Reading the interface between a helical minibinder and a nucleotidyltransferase

The target was a polymerase beta nucleotidyltransferase domain-containing protein from Clostridia. Its binding site was a broad surface made mostly of helices, with contributions from loops and a strand.

Target sequence: MDKDLLIKKLTAYFSDQDDIEIVYLFGSVAKGKNRRSSDVDIAVLFSEGMPLLERFERKLEIAGELEEMLGTEADVIDLEEADIYFVRQVMLNKKLLIDKNVHRRVKFEVNSRRIFFDMKPFYDMYHEQALKRLERE

Starting binder, 65 residues in two helices: NKLEKIEKYIKRVIKKIRDTKKKIKENIDDYEITFEAFAYLRHLISRLKLAIFVYPVTKAELRAQ

Co-folded model of the target and the binder:
Amino acid sequence: MDKDLLIKKLTAYFSDQDDIEIVYLFGSVAKGKNRRSSDVDIAVLFSEGMPLLERFERKLEIAGELEEMLGTEADVIDLEEADIYFVRQVMLNKKLLIDKNVHRRVKFEVNSRRIFFDMKPFYDMYHEQALKRLERE
Amino acid sequence: NKLEKIEKYIKRVIKKIRDTKKKIKENIDDYEITFEAFAYLRHLISRLKLAIFVYPVTKAELRAQ
Repeated sequence: MDKDLLIKKLTAYFSDQDDIEIVYLFGSVAKGKNRRSSDVDIAVLFSEGMPLLERFERKLEIAGELEEMLGTEADVIDLEEADIYFVRQVMLNKKLLIDKNVHRRVKFEVNSRRIFFDMKPFYDMYHEQALKRLERE
Repeated sequence: NKLEKIEKYIKRVIKKIRDTKKKIKENIDDYEITFEAFAYLRHLISRLKLAIFVYPVTKAELRAQ
């Protein structure tokens, strides 16, 4: 599928979702490297105050609807529950599709970056230990 | 069916965990690749734990209906 057509379809789909405020496309598709059966990687911020169980159910529903619409696997990331180090990876290669709340979006992006850099030295230590554990498996 | 959706999700996450561990092992000397892959692996493990928690809660809610 052409990247411009993909972005059009995703933007139209998410524009109709009243419980999702911010949507990013990320990963290989956002970089323009998508060939054919690559996963479509989507990151979202749901409406403020939406409970964890409701967000979990909605992300599975959205992923299923996207797979049906696109004919390929879709991965939907709830940014409110995502690991801070993974959030950083999303932000490095993101394309903004939907922004219904600019203040919340900017606050999220600024705060997640600040937390990541504050914690990075500890993550680097963890990374080294995690490699050692994985080698023993 | 809510339970089937969760089961499918769990199976997909388990496969992605396995594939990500393999990627780390195959690229053990490349810091940039392993840094990104471990961040993703941590995320996947957290998602698996949440799905395992949600499954029995969802099952109990459906039985109460």

The binder's first helix laid lysines and arginines along the target's acidic Glu57, Glu67, Glu73 and Asp75. Its second helix ran from target His127, past Tyr85 and Phe86, to a hydrophobic patch of Leu52, Leu53 and Phe56. Each trial was compared with the best design so far, called the parent sequence. All structures and outcomes were predicted, not measured, and real binding may differ.

The first variant, lysine 25 to methionine with alanine 51 to lysine, was predicted to be strongly affinity-lowering. Met25 still reached target Leu134 and added Glu135. Lys51, however, brought a long, charged side chain against target Phe56 and close to target Lys59. Repulsion there was a plausible cause, although the replacements were not tested separately.

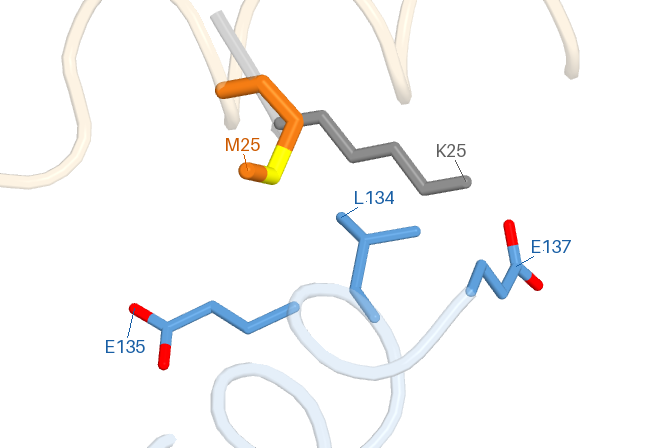
Lysine 25 to methionine near target Leu134, Glu135 and Glu137, with the old side chain gray, the new one orange and target residues blue. The close-ups each come from a single predicted structure, whose polar contacts are dashed; the discussion ignores those that don't recur across predictions.

In trial 2, the model said that lysine 21 to phenylalanine, glutamate 36 to leucine and valine 54 to tryptophan greatly weakened the interface. Phe21 gave up the lysine's salt bridge to target Glu137 and its contact with Leu134. Leu36 stayed against target Gln89, while Trp54 kept target Leu53 and Phe56 and reached Glu57. The lost charge pair or the added bulk may have been responsible.

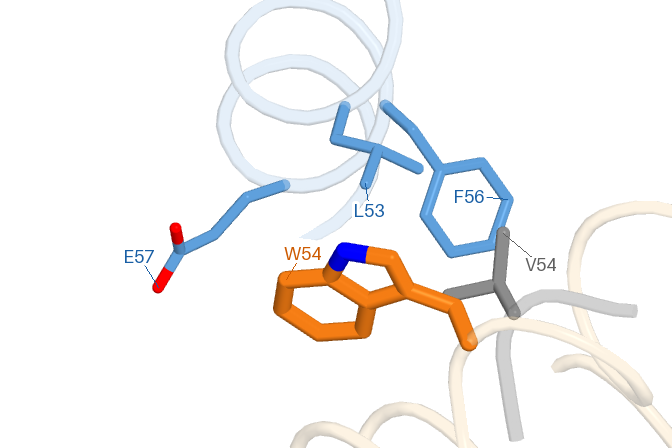
Valine 54 to tryptophan beside target Leu53, Phe56 and Glu57.

When it came to arginine 12 to tyrosine and leucine 50 to arginine, in trial 3, predicted binding got worse. Tyr12 traded a salt bridge with target Glu67 for a hydrogen bond to Asp39, and binder Lys16 lost its bridges to target Glu73 and Asp75. Arg50 paired with target Glu81 but placed a charge beside Leu52 and Phe56, a surface that probably suited leucine better.

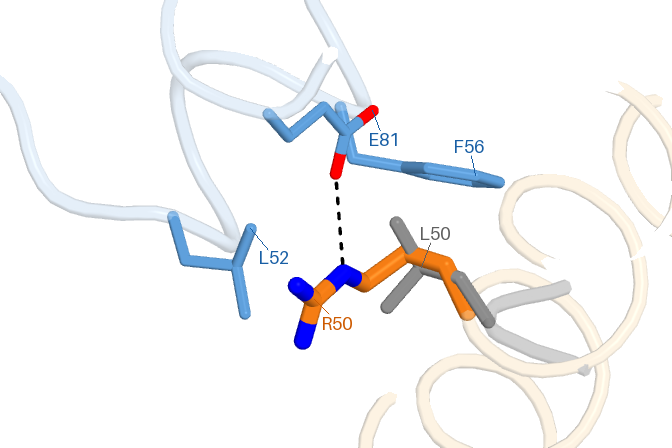
Leucine 50 to arginine beside target Leu52, Phe56 and Glu81.

Trial 4 gave reason to expect that lysine 16 to arginine, phenylalanine 35 to histidine and alanine 39 to tryptophan made binding neither much stronger nor much weaker. Arg16 preserved the salt bridges to target Asp39, Glu73 and Asp75. His35 left target Phe116 and Tyr123 for His127, and both it and Trp39 hydrogen-bonded to target Tyr85. Gains and losses apparently balanced.

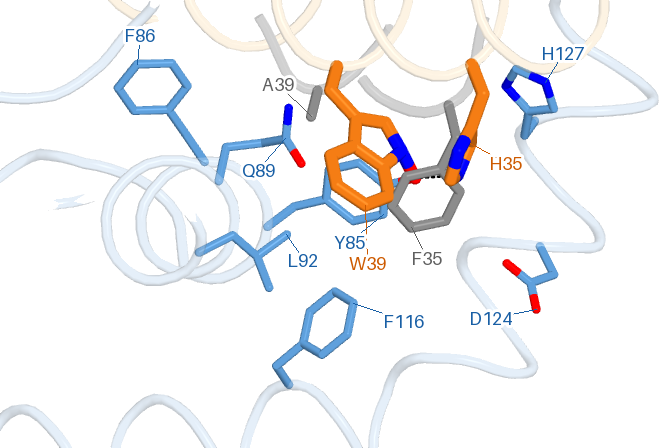
Alanine 39 to tryptophan and phenylalanine 35 to histidine near target Tyr85, Phe116 and His127.

Introducing tyrosine 31 to asparagine and arginine 42 to isoleucine in trial 5 roughly kept the predicted affinity. Asn31 lost the hydrogen bond to target Asp124 and only grazed His127 and Leu131. Ile42 still lay against target Asp83 and Tyr126, without the arginine's salt bridge. Both polar interactions seemed dispensable, as exposed ones often are when water competes for them.

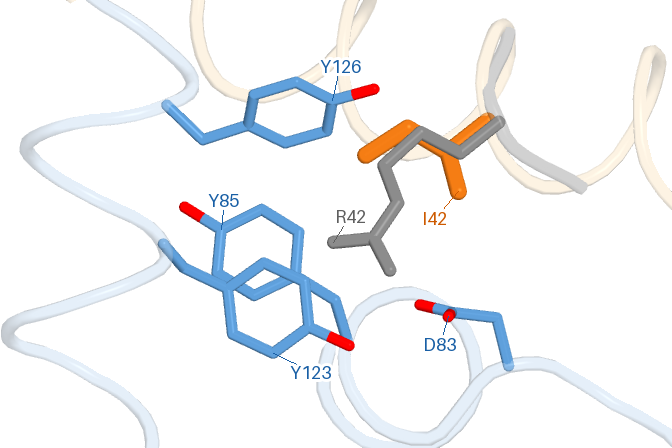
Arginine 42 to isoleucine among target Asp83, Tyr85, Tyr123 and Tyr126.

Trial 6 changed lysine 16 to arginine and tyrosine 31 to aspartate, and the computed verdict was destabilizing for binding. Arg16 again held its acidic partners. Asp31 made no lasting contact, and binder Thr34 lost its hydrogen bond to target His127. Since Arg16 had been tolerated in trial 4, suspicion fell on the aspartate, which target Asp124 may have repelled.

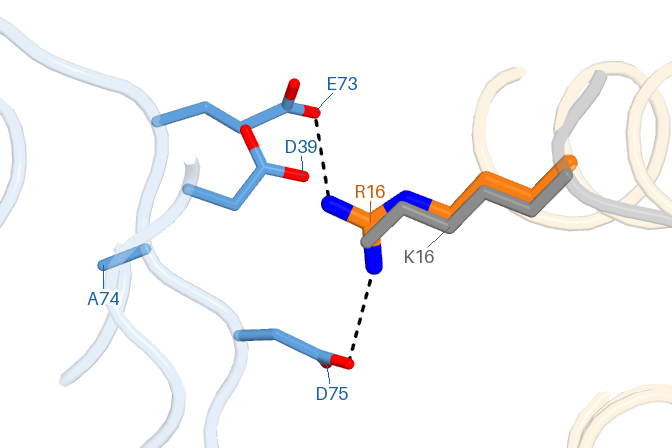
Lysine 16 to arginine facing target Asp39, Glu73 and Asp75.

The seventh variant, lysine 5 to leucine with histidine 43 to arginine, was classed as sharply lowering predicted affinity. Lys5 had only brushed target Leu60, whereas His43 had nestled among target Ile77, Ala82 and Phe86. A long, charged arginine might fit that nonpolar niche poorly, but the binder could not be placed reliably, so there were no new contacts to examine.

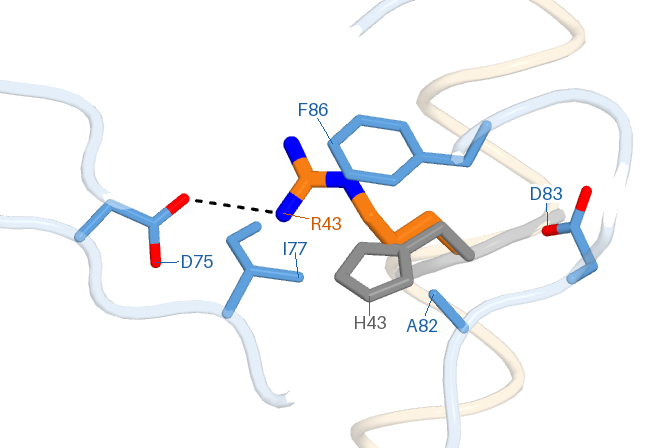
Histidine 43 to arginine near target Ile77, Ala82 and Phe86.

According to the model, trial 8, with phenylalanine 35 to tryptophan, tyrosine 40 to phenylalanine and histidine 43 to arginine, severely weakened the interface. In the parent sequence, Phe35 had touched target Phe116 and Tyr123, and Tyr40 had touched target Phe86. The new binding arrangement was again uncertain. Arg43 was common to this trial and the previous one, which implicated it without isolating it.

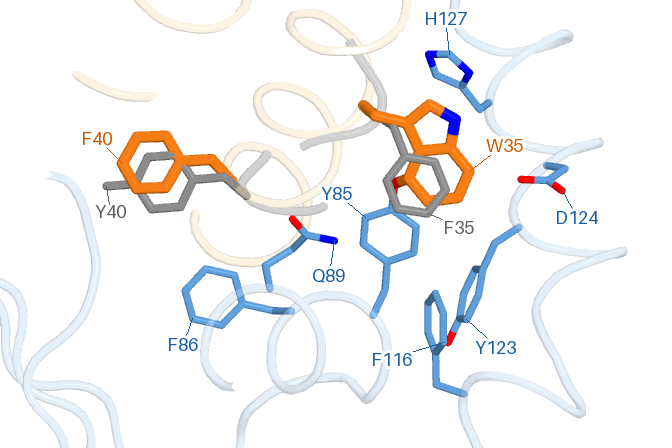
Phenylalanine 35 to tryptophan and tyrosine 40 to phenylalanine near target Phe86, Phe116 and Tyr123.

As for arginine 12 to tyrosine, tyrosine 40 to leucine and alanine 51 to leucine, in trial 9, predicted binding got far worse. No dependable complex emerged. The replacements removed the charge that had paired with target Glu67, took a ring away from target Phe86 and added bulk at target Phe56. Any of these could have contributed.

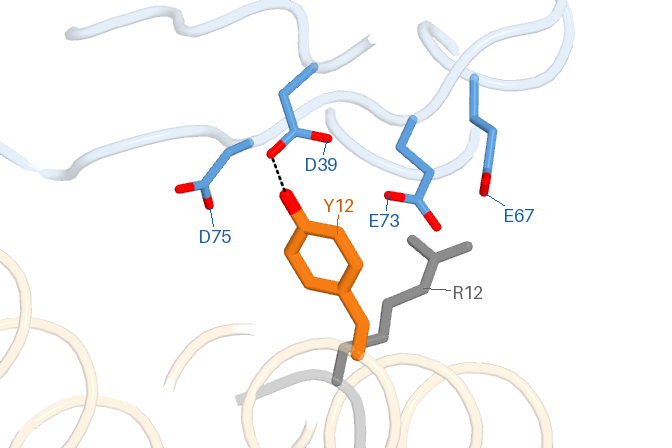
Arginine 12 to tyrosine near target Asp39, Glu67 and Glu73.

In trial 10, lysine 5 to arginine and alanine 39 to tyrosine were expected to make binding stronger. Arg5 formed a salt bridge with target Glu61, which the lysine had not. Tyr39 lay against target Tyr85, Tyr123 and His127 and hydrogen-bonded to the Tyr123 backbone. Together these gains apparently outweighed some lost packing at target Leu131 and Leu134. This variant replaced the starting design as the parent sequence.

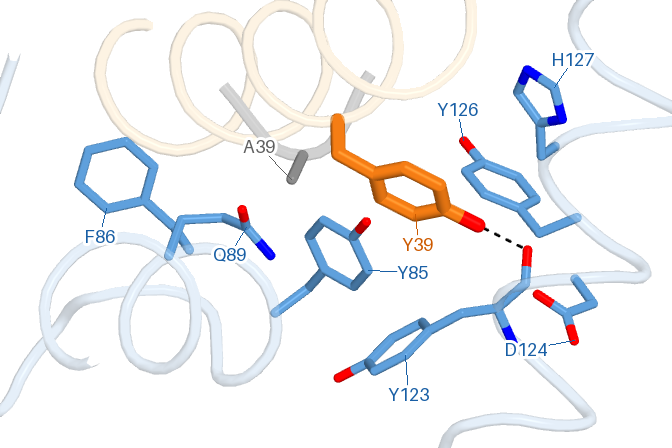
Alanine 39 to tyrosine among target Tyr85, Tyr123 and His127.

Introducing arginine 5 to tyrosine and isoleucine 24 to tryptophan in trial 11 lowered the predicted affinity. Tyr5 lost the salt bridge to target Glu61 and merely skimmed Leu60, while binder Arg47 sat near the like charge of target Lys59. Trp24 reached target Leu131 as well as Leu134, but any benefit from that wider contact seemed insufficient.

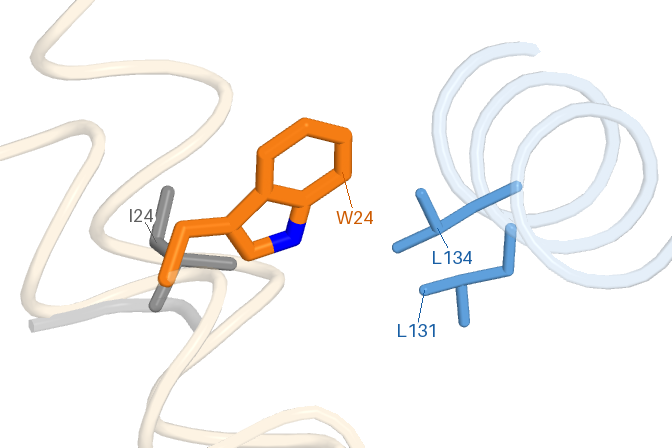
Isoleucine 24 to tryptophan beside target Leu131 and Leu134.

Trial 12 changed tyrosine 31 to serine and phenylalanine 35 to tryptophan, and the predicted verdict was roughly neutral for binding. Both original rings had rested on target His127 in this parent sequence. Trp35 kept that contact and Ser31 let it go, suggesting again that position 31 did not need a ring.

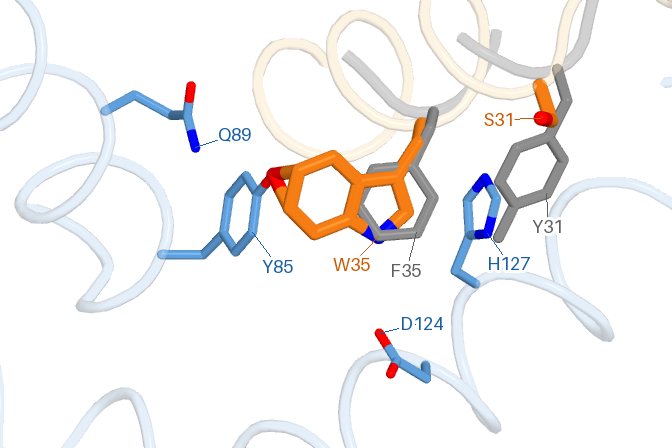
Phenylalanine 35 to tryptophan and tyrosine 31 to serine near target Tyr85, Asp124 and His127.

The thirteenth variant, combining arginine 5 to tyrosine, tyrosine 31 to aspartate and valine 54 to alanine, was modelled as strongly affinity-lowering. The old side chains had engaged target Glu61, His127 and the Leu53–Phe56 patch, respectively, but the new complex was too uncertain to read. Tyr5 and Asp31 had each appeared in an earlier setback, so the alanine could not be judged here.

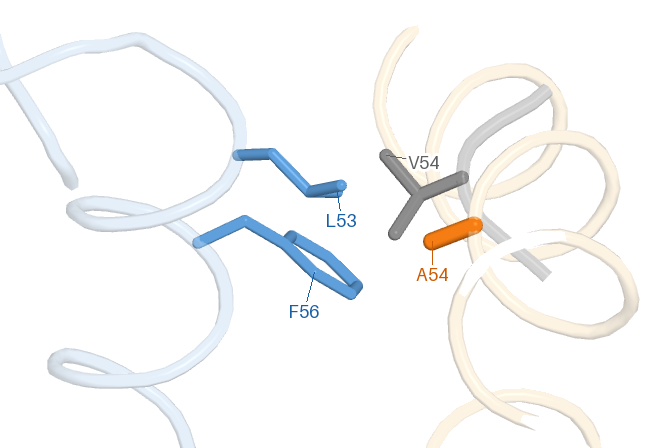
Valine 54 to alanine beside target Leu53 and Phe56.

In trial 14, the model indicated that arginine 47 to glutamate and lysine 59 to leucine, both in the binder, strengthened the interface. Arg47 had paired with target Asp75, whereas Glu47 formed a salt bridge with the target's own Lys59, despite lying near target Glu81. Binder position 59 had no stable contact before or after, making the charge reversal the likelier, though unproven, cause. Both replacements entered the parent sequence.

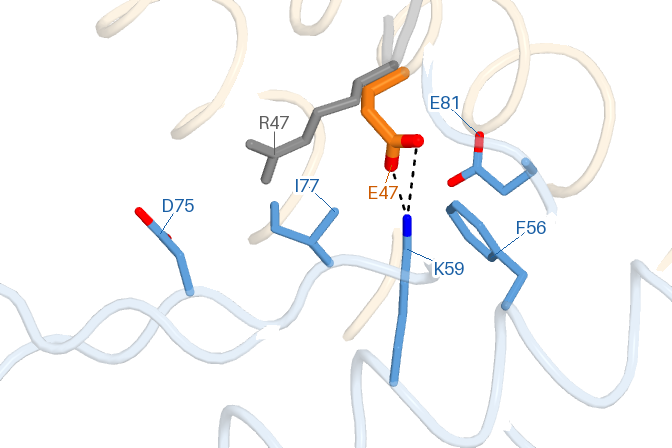
Arginine 47 to glutamate near target Lys59, Asp75 and Glu81.

With lysine 23 to leucine, tyrosine 39 to glycine and valine 54 to alanine, in trial 15, predicted binding got better. Leu23 reached target Arg35 from a previously unengaged position. Ala54 kept target Phe56, while binder Phe53 took over the contact with target Leu53. Gly39 surrendered the tyrosine's packing and hydrogen bond, so the contacts explained the gain only in part. All three replacements were carried into the parent sequence.

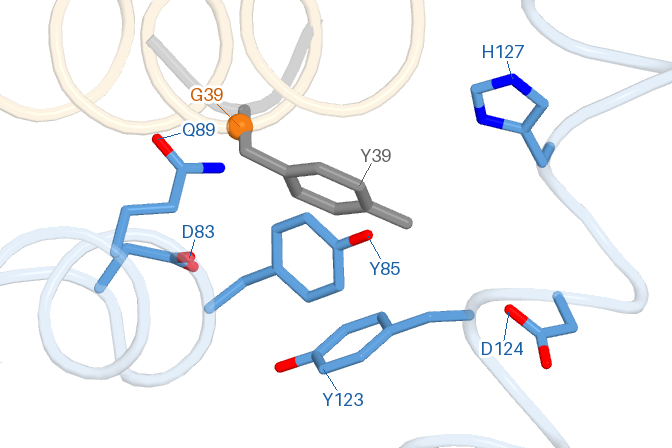
Tyrosine 39 to glycine near target Tyr85, Gln89 and Tyr123.

Trial 16 gave reason to expect that tyrosine 9 to isoleucine, leucine 23 to glutamate and glutamate 47 to asparagine made binding much weaker. Ile9 held target Leu60 but lost Phe56, and Asn47 offered target Lys59 a hydrogen bond in place of a salt bridge. Glu23 left target Arg35 to pair with Arg36, which apparently did not compensate.

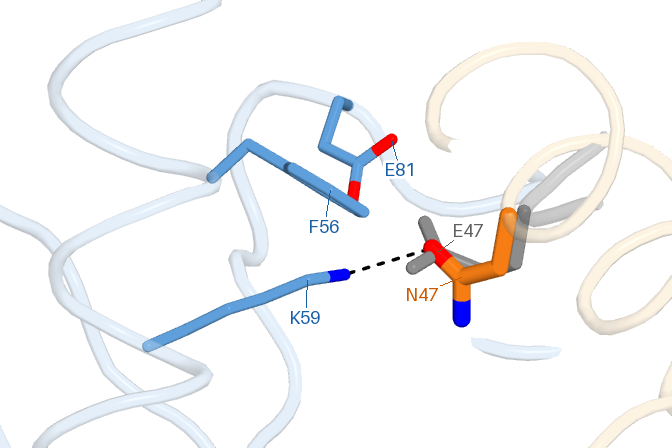
Glutamate 47 to asparagine near target Phe56, Lys59 and Glu81.

Introducing arginine 5 to phenylalanine, phenylalanine 38 to serine and arginine 42 to leucine in trial 17 left predicted affinity about the same. Arg5 by then only leaned on target Leu60, which Phe5 scarcely reached. Ser38 kept target His127 and exchanged Ala130 for Tyr85 and Tyr126. Leu42 lost the salt bridge to target Asp83 but touched it along with Tyr85 and Tyr126, so packing may have stood in for charge.

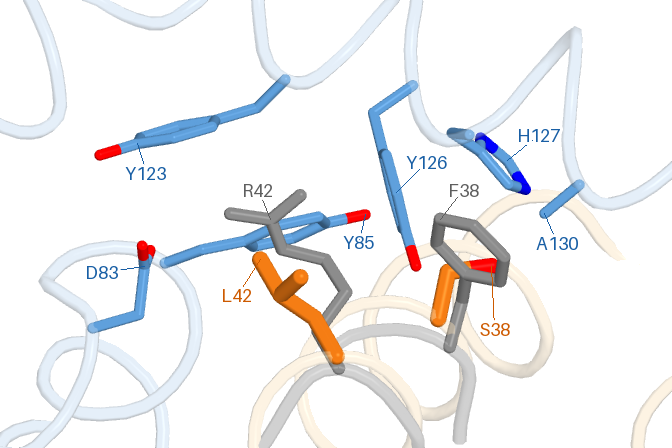
Phenylalanine 38 to serine and arginine 42 to leucine near target Asp83, Tyr85, Tyr126 and His127.

The best design overall came from trial 15 and was predicted, with a confidently modelled interface, to bind far better than the start. It carried Arg5 from trial 10, Glu47 and Leu59 from trial 14, and Leu23, Gly39 and Ala54 from trial 15.

Final binder: NKLERIEKYIKRVIKKIRDTKKLIKENIDDYEITFEAFGYLRHLISELKLAIFAYPVTLAELRAQ

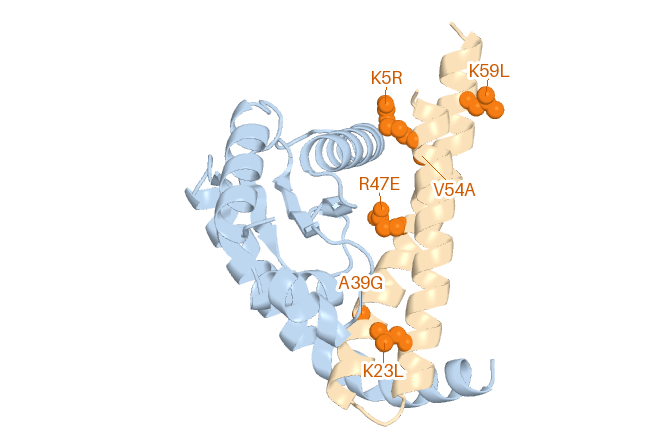
The final complex, with the target pale blue, the binder pale orange and side chains that differ from the start as orange spheres.

The predictions favored a binder that surrounded target Phe56 with a ring at position 9, leucine at 50 and small nonpolar residues at 51 and 54, while keeping His43 against target Ile77 and Phe86. They also favored matched charges: basic side chains at binder positions 12 and 16 for target Glu67, Glu73 and Asp75, lysine at 21 for target Glu137, and glutamate at 47 for target Lys59. Binder Arg5 and Leu23 accompanied gains, whereas positions 31, 35, 38, 39 and 42 accepted quite varied side chains.

The predictions disfavored designs with arginine at binder position 43 or 50, bulky residues at 51 or 54, aspartate at 31, or tyrosine at 5 or 12. Because every trial combined replacements, each of these preferences remained an inference.